Client: Here is the target, a CD3324 family protein from Terrisporobacter glycolicus, or possibly one domain of it: MEGGYIYIPKKNKKSWGENTNTKNELKKRNEEILIKYSGGISVKDLANEYYLTQSSIRRIIRSLKK

And here is the starting nanobody: QVQLVESGGGSVQAGGSLRLSCAASGYTSSISAMGWFRQAPGKEREGVAALSTDGGKTYYADSVKGRFTVSLDNAKNTVYLQMNSLKPEDTALYYCAAIRFHYDGDRFYGYTFYWGQGTQVTVSA

Modelled complex:
């Protein structure tokens, strides 16, 4: 069984939800990304939706490849 | 431990339909999402359809939107994939997957995927 990828958030000042609870939002974000990817949403579309680079999306989902 | 058992695969002509089932057993109370992946020969495994177990939100690959429907029967711990208007390019080994998220308090530490053994879907022209 493959273990999960742990995402450690980068410091980010303004490009992401200024009026949100950062801890709760990061938990929900990573869960949503993984579920959407499992449902076939592309890395490109996820990057666009979440204002992340494609490299960051790939890092979050990397363990699914094994 | 979670065990996943797929069924419902088979051969069908293009334009036909199949319904896949995946029954989950074992420690299922903390499963956060379930879905379907597929792998055609020579290709990487790809996501097809998934849903969250808490809200019923569903997600689909562009190539299957409008043709495939994923659903969940929580009482039976069973996820389904209804596949309509099948095309030869849908031919693949289809895997059921379940996801458990790991937390320590508020902190996300990762996830575990559980996989079935797969069920073959073959669509002839």

What is the site like?

Consultant: It is mostly helical, taking in target residues from K27 to D45 and from I61 to K66, with hydrophobic side chains among polar and charged ones. The starting nanobody has no reliable placement there. Numbering runs sequentially along each chain, without an antibody scheme. All structures and binding effects here are computed predictions, so they may be mistaken.

Client: What does D106N in the nanobody's CDR3 do?

Consultant: It is predicted to leave binding about the same. The substitution removes a negative charge, but neither version has a dependable pose, and the starting design remains the current lead.

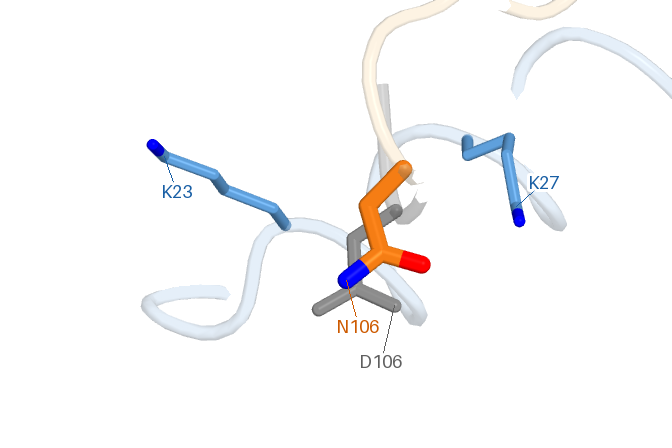
D106N near target K23 and K27, with the old side chain gray, the new one orange and target residues blue. Each close-up shows one of several predicted models, with close polar atoms joined by dashes; only those that persist from model to model count as bonds in the text.

Client: And D106Y?

Consultant: Again, predicted binding is essentially unchanged. An aromatic ring here settles the pose no better than an amide does, so D106 stays.

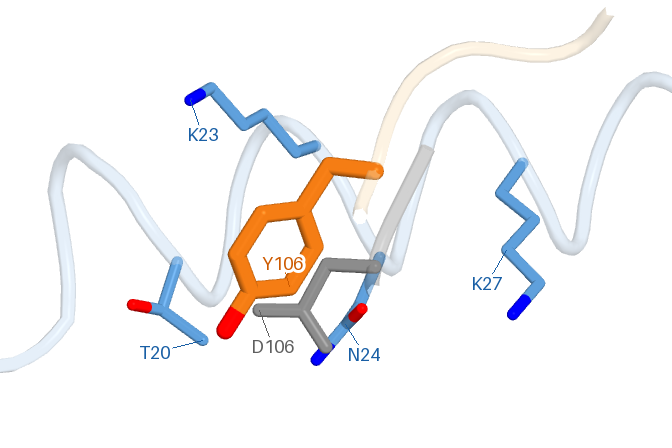
D106Y with target T20, K23, N24 and K27.

Client: What about L51W/I99K/F108S?

Consultant: That step is predicted to diminish binding. It adds bulk in CDR2 and makes two hydrophobic CDR3 positions charged or polar. With the pose uncertain before and after, contacts cannot explain the drop, and the set is discarded.

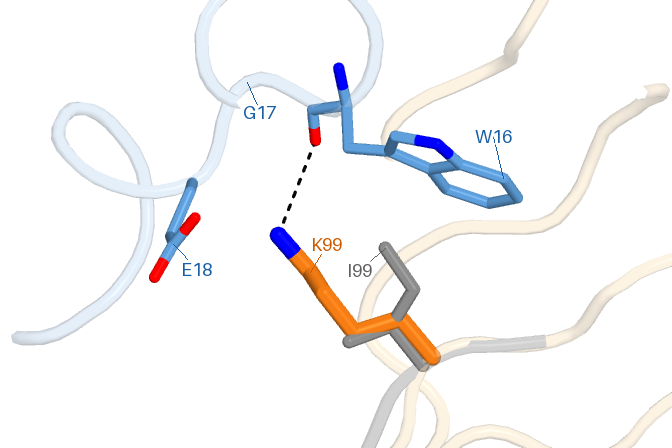
I99K with target W16, G17 and E18, the old binder laid onto the new pose.

Client: How does H102E/F113Y in CDR3 fare?

Consultant: The pair is predicted to boost binding and becomes the current lead. A defined pose appears, in which the new hydroxyl-bearing Y113 hydrogen-bonds to target S38, while binder E102 has no consistent partner. That makes the tyrosine an attractive explanation, but the substitutions arrive together, so neither can take the credit.

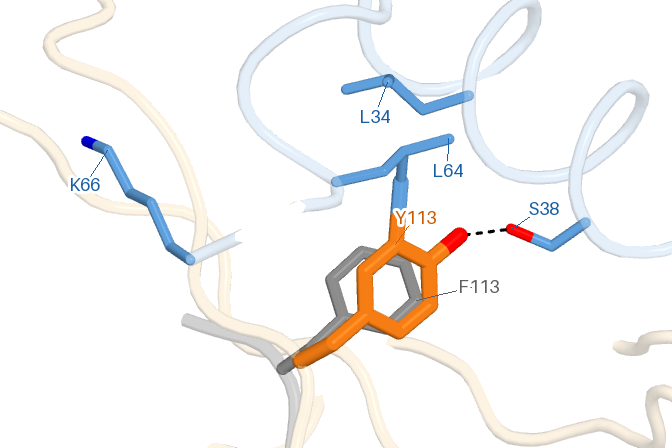
F113Y with target L34, S38, L64 and K66.

Client: What happens with L51K/Y59L in CDR2?

Consultant: This is predicted to diminish binding sharply. In the current lead, binder Y59 lies against target I35 and K36, while binder L51 only grazes I35. The variant has no trustworthy pose. Either the lost ring or the added charge could be responsible, and neither is kept.

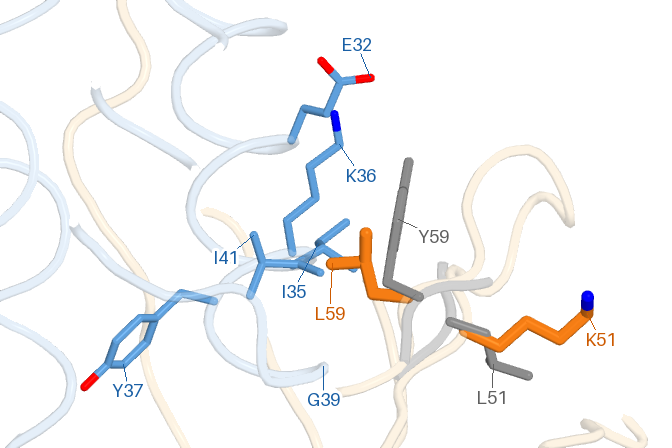
L51K/Y59L near target I35 and K36, the variant laid onto the earlier design's pose.

Client: And K57R/Y59F, in the same loop?

Consultant: They too are predicted to diminish binding, and the pose becomes uncertain. Binder K57 has only a marginal contact with target E32 to begin with. Phenylalanine retains the ring at 59, so the missing hydroxyl or the bulkier arginine may matter. The current lead stands.

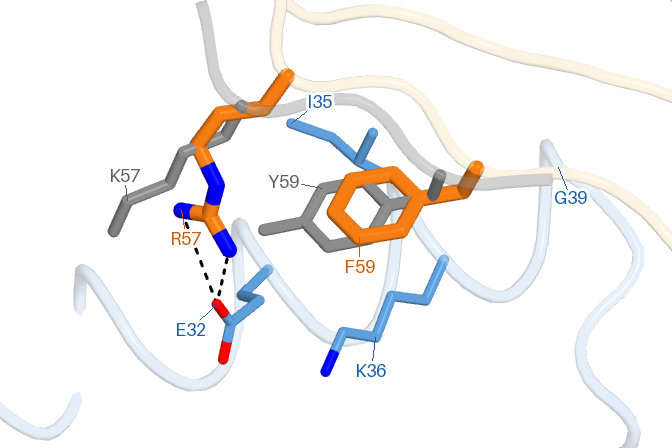
K57R/Y59F with target E32, I35, K36 and G39.

Client: What comes of S52N/E102H/Y113G?

Consultant: The combination is predicted to diminish binding and is set aside. It enlarges binder S52, which skims target I35, restores histidine at 102, and removes the side chain that hydrogen-bonds to target S38. No clear pose survives, and the three effects cannot be separated.

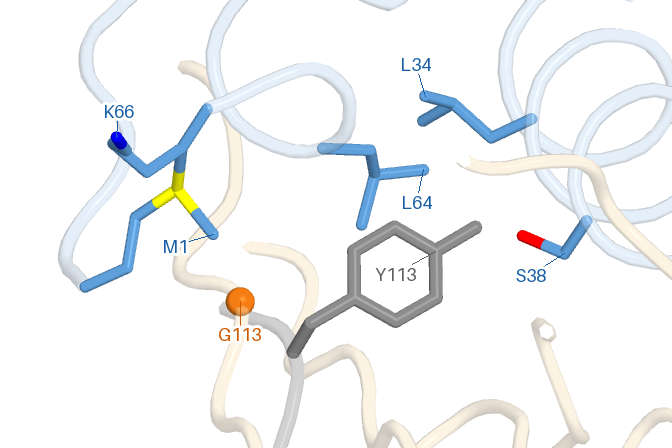
Y113G with target L34, S38, L64 and K66.

Client: How about Y103V/D106N/Y113W?

Consultant: That trio is predicted to diminish binding, so it is not adopted. Binder Y103 normally rests on target K27 and hydrogen-bonds to E31, while binder D106 has no stable contact. Valine cannot make that bond, and tryptophan lacks the hydroxyl of Y113. Losing both tyrosines plausibly explains why the pose becomes unreliable.

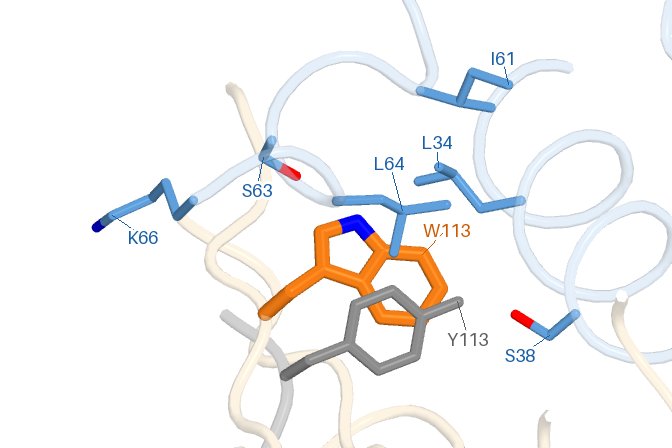
Y113W with target L34, S38, I61 and L64.

Client: What does Y59L do alone?

Consultant: By itself it is predicted to diminish binding greatly, again without a credible pose. So L51K is not needed for the earlier large loss. Leucine is hydrophobic too, but probably cannot cover target I35 and K36 as the longer, flatter tyrosine does. Y59 stays.

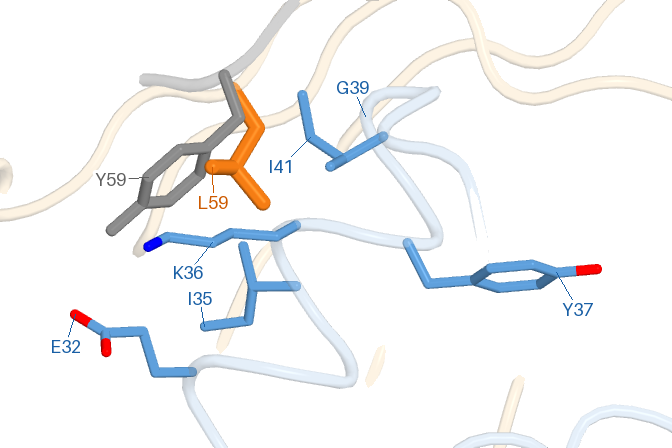
Y59L near target I35, K36 and I41, the variant laid onto the earlier design's pose.

Client: And S52I/Y113I?

Consultant: Together they are predicted to diminish binding. Binder I52 sits more firmly on target I35, and binder I113 meets target L64. But the hydrogen bond to target S38 is gone, and binder Y111 loses its packing and hydrogen bond with target I61. The new hydrophobic contacts apparently fail to compensate, and the current lead is unchanged.

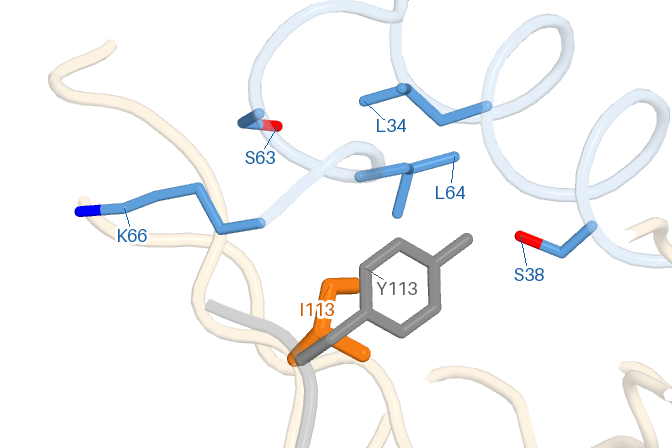
S52I/Y113I, showing position 113 with target L34, S38 and L64.

Client: What is the effect of Y111R in CDR3?

Consultant: It is predicted to diminish binding severely. Binder Y111 nestles against target L34, I61 and S63, hydrogen-bonding to S63 and to the backbone at I60, I61 and S63. With arginine, the pose is no longer dependable. A flexible, charged chain probably suits this largely hydrophobic spot poorly, so tyrosine is retained.

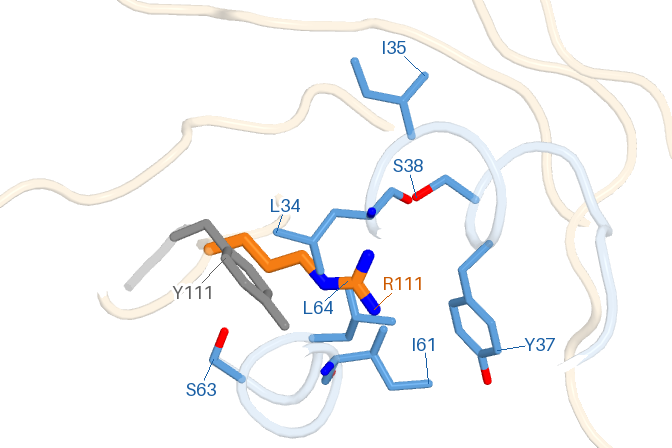
Y111R near target L34, I61 and S63, the variant laid onto the earlier design's pose.

Client: What about F108L, also in CDR3?

Consultant: This one is predicted to boost binding substantially, making it the current lead. Where phenylalanine only brushes target N30, leucine fits against K27, N30, E31 and L64. Binder Y103 gains packing with target E31. Binder Y111 gives up packing with target I61 and S63 but gains it with K65, plus a backbone hydrogen bond to L64. The smaller, branched side chain seems to let the loop seat better.

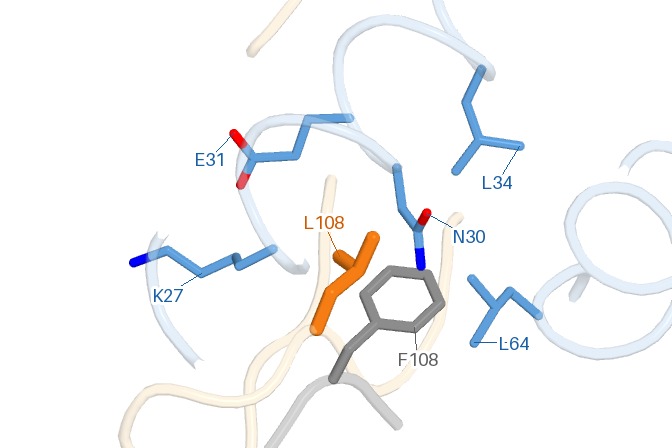
F108L with target K27, N30, E31, L34 and L64.

Client: And I99L in that loop?

Consultant: The substitution is predicted to diminish binding and is not kept. Binder I99 scarcely reaches target S38, whereas leucine lies against target I35. However, binder Y103 loses its packing with target E31, and binder Y113 with K65. In this setting, a local gain seems to cost contacts elsewhere.

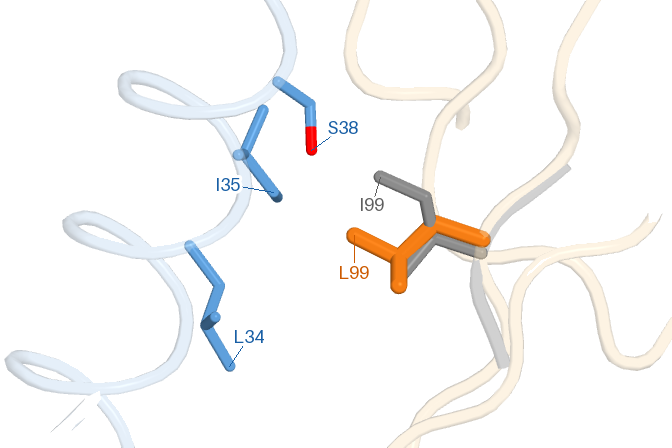
I99L with target L34, I35 and S38.

Client: How does L108V/G110Q turn out?

Consultant: It is predicted to diminish binding heavily. Binder L108's contacts vanish, as does G110's light touch on target L64 and K66, and neither replacement finds a steady partner. Binder Y109 and Y111 lose contacts with target K66, and Y113 with K65. Valine may be too short, or the loop may need glycine's flexibility. Both are rejected.

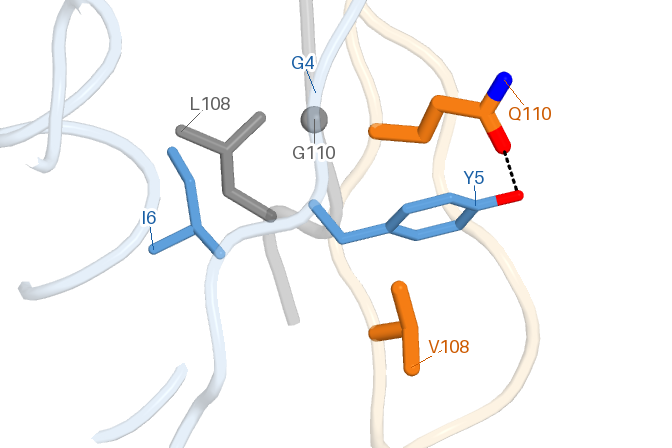
L108V/G110Q with target G4, Y5 and I6, the old binder laid onto the new pose.

Client: What about I99L/Y109T/T112D?

Consultant: This step is predicted to boost binding, and all three enter the current lead. Binder T112 only skims target K66, but D112 rests against it and forms a salt bridge with K65. Binder L99 again meets target I35, while T109 largely gives up the tyrosine's contact with K66. Binder S52, E102 and Y111 gain packing with target I35, K66 and I61, respectively. An acid beside lysines makes chemical sense, though its share is not isolated. Since I99L alone is unfavorable, the accompanying substitutions evidently matter.

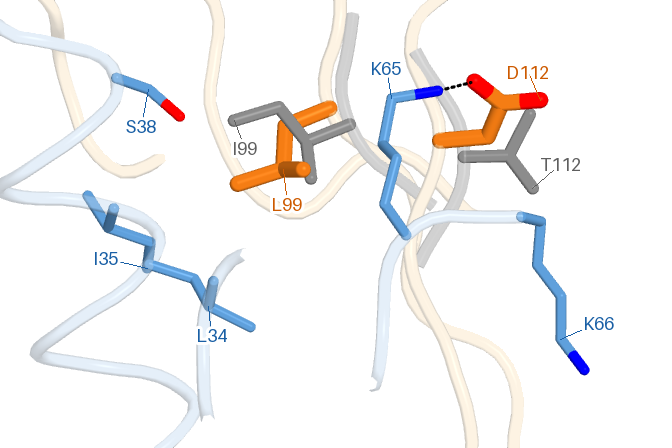
I99L and T112D with target L34, I35, S38, K65 and K66.

Client: What does L108F/Y111F do?

Consultant: The pair is predicted to diminish binding markedly and is dropped. Binder position 108 trades target N30 and L64 for L34. Binder F111 keeps its hydrophobic neighbors, but without a hydroxyl it loses the hydrogen bond to target I61's backbone, and its own backbone bonds shift from target L64 and K66 to S63 and K65. Binder D112's salt bridge also goes. The loop appears to slip out of register, through either substitution or both.

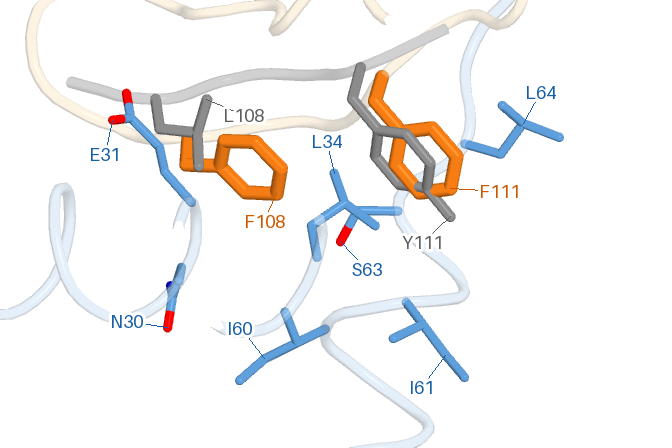
L108F/Y111F with target N30, L34, I61, S63 and L64.

Client: And F101L in CDR3?

Consultant: It is predicted to diminish binding strongly. Binder F101 spans target E31, L34 and I35, while leucine reaches only E31. Binder L108 picks up target E31, but Y113 loses K65. Covering this hydrophobic face of the helix seems to need the broad ring, so F101 stays, in contrast to position 108.

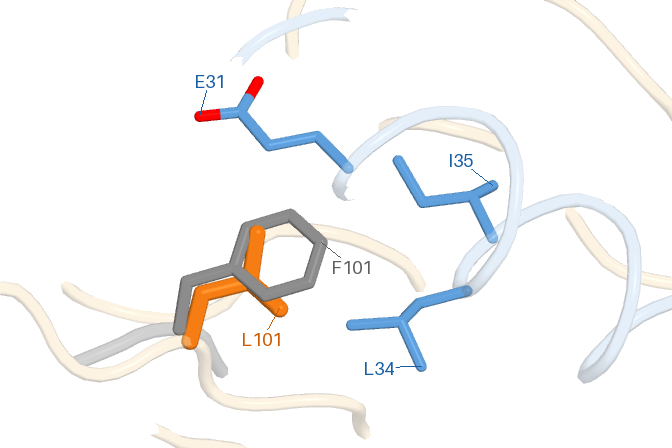
F101L with target E31, L34 and I35.

Client: What happens with D112Y?

Consultant: That substitution is predicted to diminish binding by a wide margin. The tyrosine contacts target S38 and L64, hydrogen-bonding to S38, but abandons the K65 salt bridge and the packing with K66. Binder D106 gains salt bridges to target K23 and K27, while binder E102, Y103 and L108 each lose packing. Those gains apparently cannot replace the hold on the terminal lysines, and D112 remains.

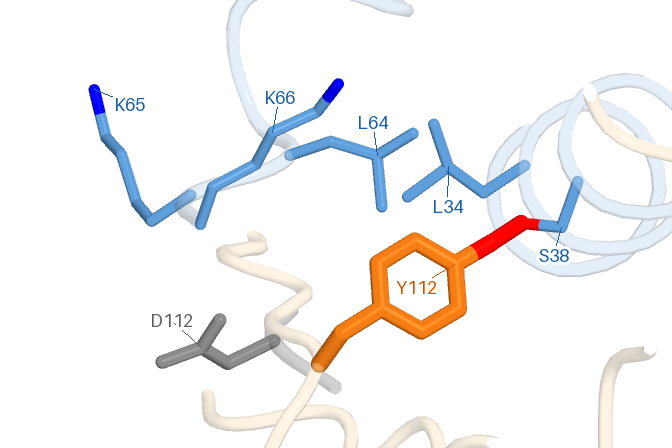
D112Y with target L34, S38, L64, K65 and K66.

Client: And L108F/T109Y?

Consultant: Restoring these starting residues is predicted to diminish binding considerably, so the current lead holds. Binder Y109 regains target K66, but F108 has no lasting contact where leucine meets target N30 and L64. Binder S52 and Y103 lose packing, and Y111 loses its backbone bond to target K66. This fits the earlier preference for leucine at 108, although T109Y may contribute.

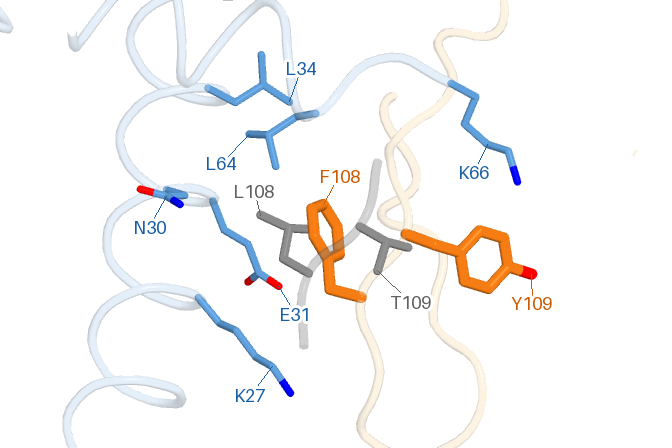
L108F/T109Y with target K27, N30, E31, L34, L64 and K66.

Client: Which design is best overall?

Consultant: It is I99L/H102E/F108L/Y109T/T112D/F113Y, with every substitution in CDR3. It has a confidently modelled interface and is predicted to bind far better than the start: QVQLVESGGGSVQAGGSLRLSCAASGYTSSISAMGWFRQAPGKEREGVAALSTDGGKTYYADSVKGRFTVSLDNAKNTVYLQMNSLKPEDTALYYCAALRFEYDGDRLTGYDYYWGQGTQVTVSA

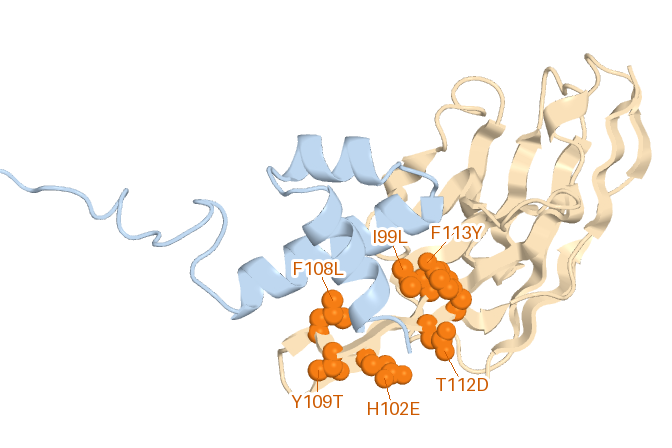
The final complex, with the target pale blue, the binder pale orange and side chains that differ from the start as orange spheres.

Client: So what does this target want from a binder?

Consultant: The predictions favor hydrophobic cover over target L34 and I35, with side chains of the appropriate shape. That means binder F101 across both, Y59 against I35 and K36, and leucine at 108 against target N30 and L64. Binder A33, S52 and L99 also surround I35, though L99 is favored only in combination.

They also favor tyrosines that both pack and hydrogen-bond: binder Y111 at target I61, Y103 at E31 and Y113 at S38. The evidence is most direct for Y111, since the other two only change alongside other positions. At target K65 and K66, acidic partners are preferred, with binder D112 and E102 forming the respective salt bridges in the final model. The binder's framework adds a backbone hydrogen bond from A61 to target G39, while its D62 sits near target D45, a possible repulsion that remains untested.

The predictions argue against leucine at binder positions 59 or 101, phenylalanine at 108, arginine at 111 and tyrosine at 112. They also warn against judging a substitution by its new contacts alone, because several that gain a contact lose others along CDR3.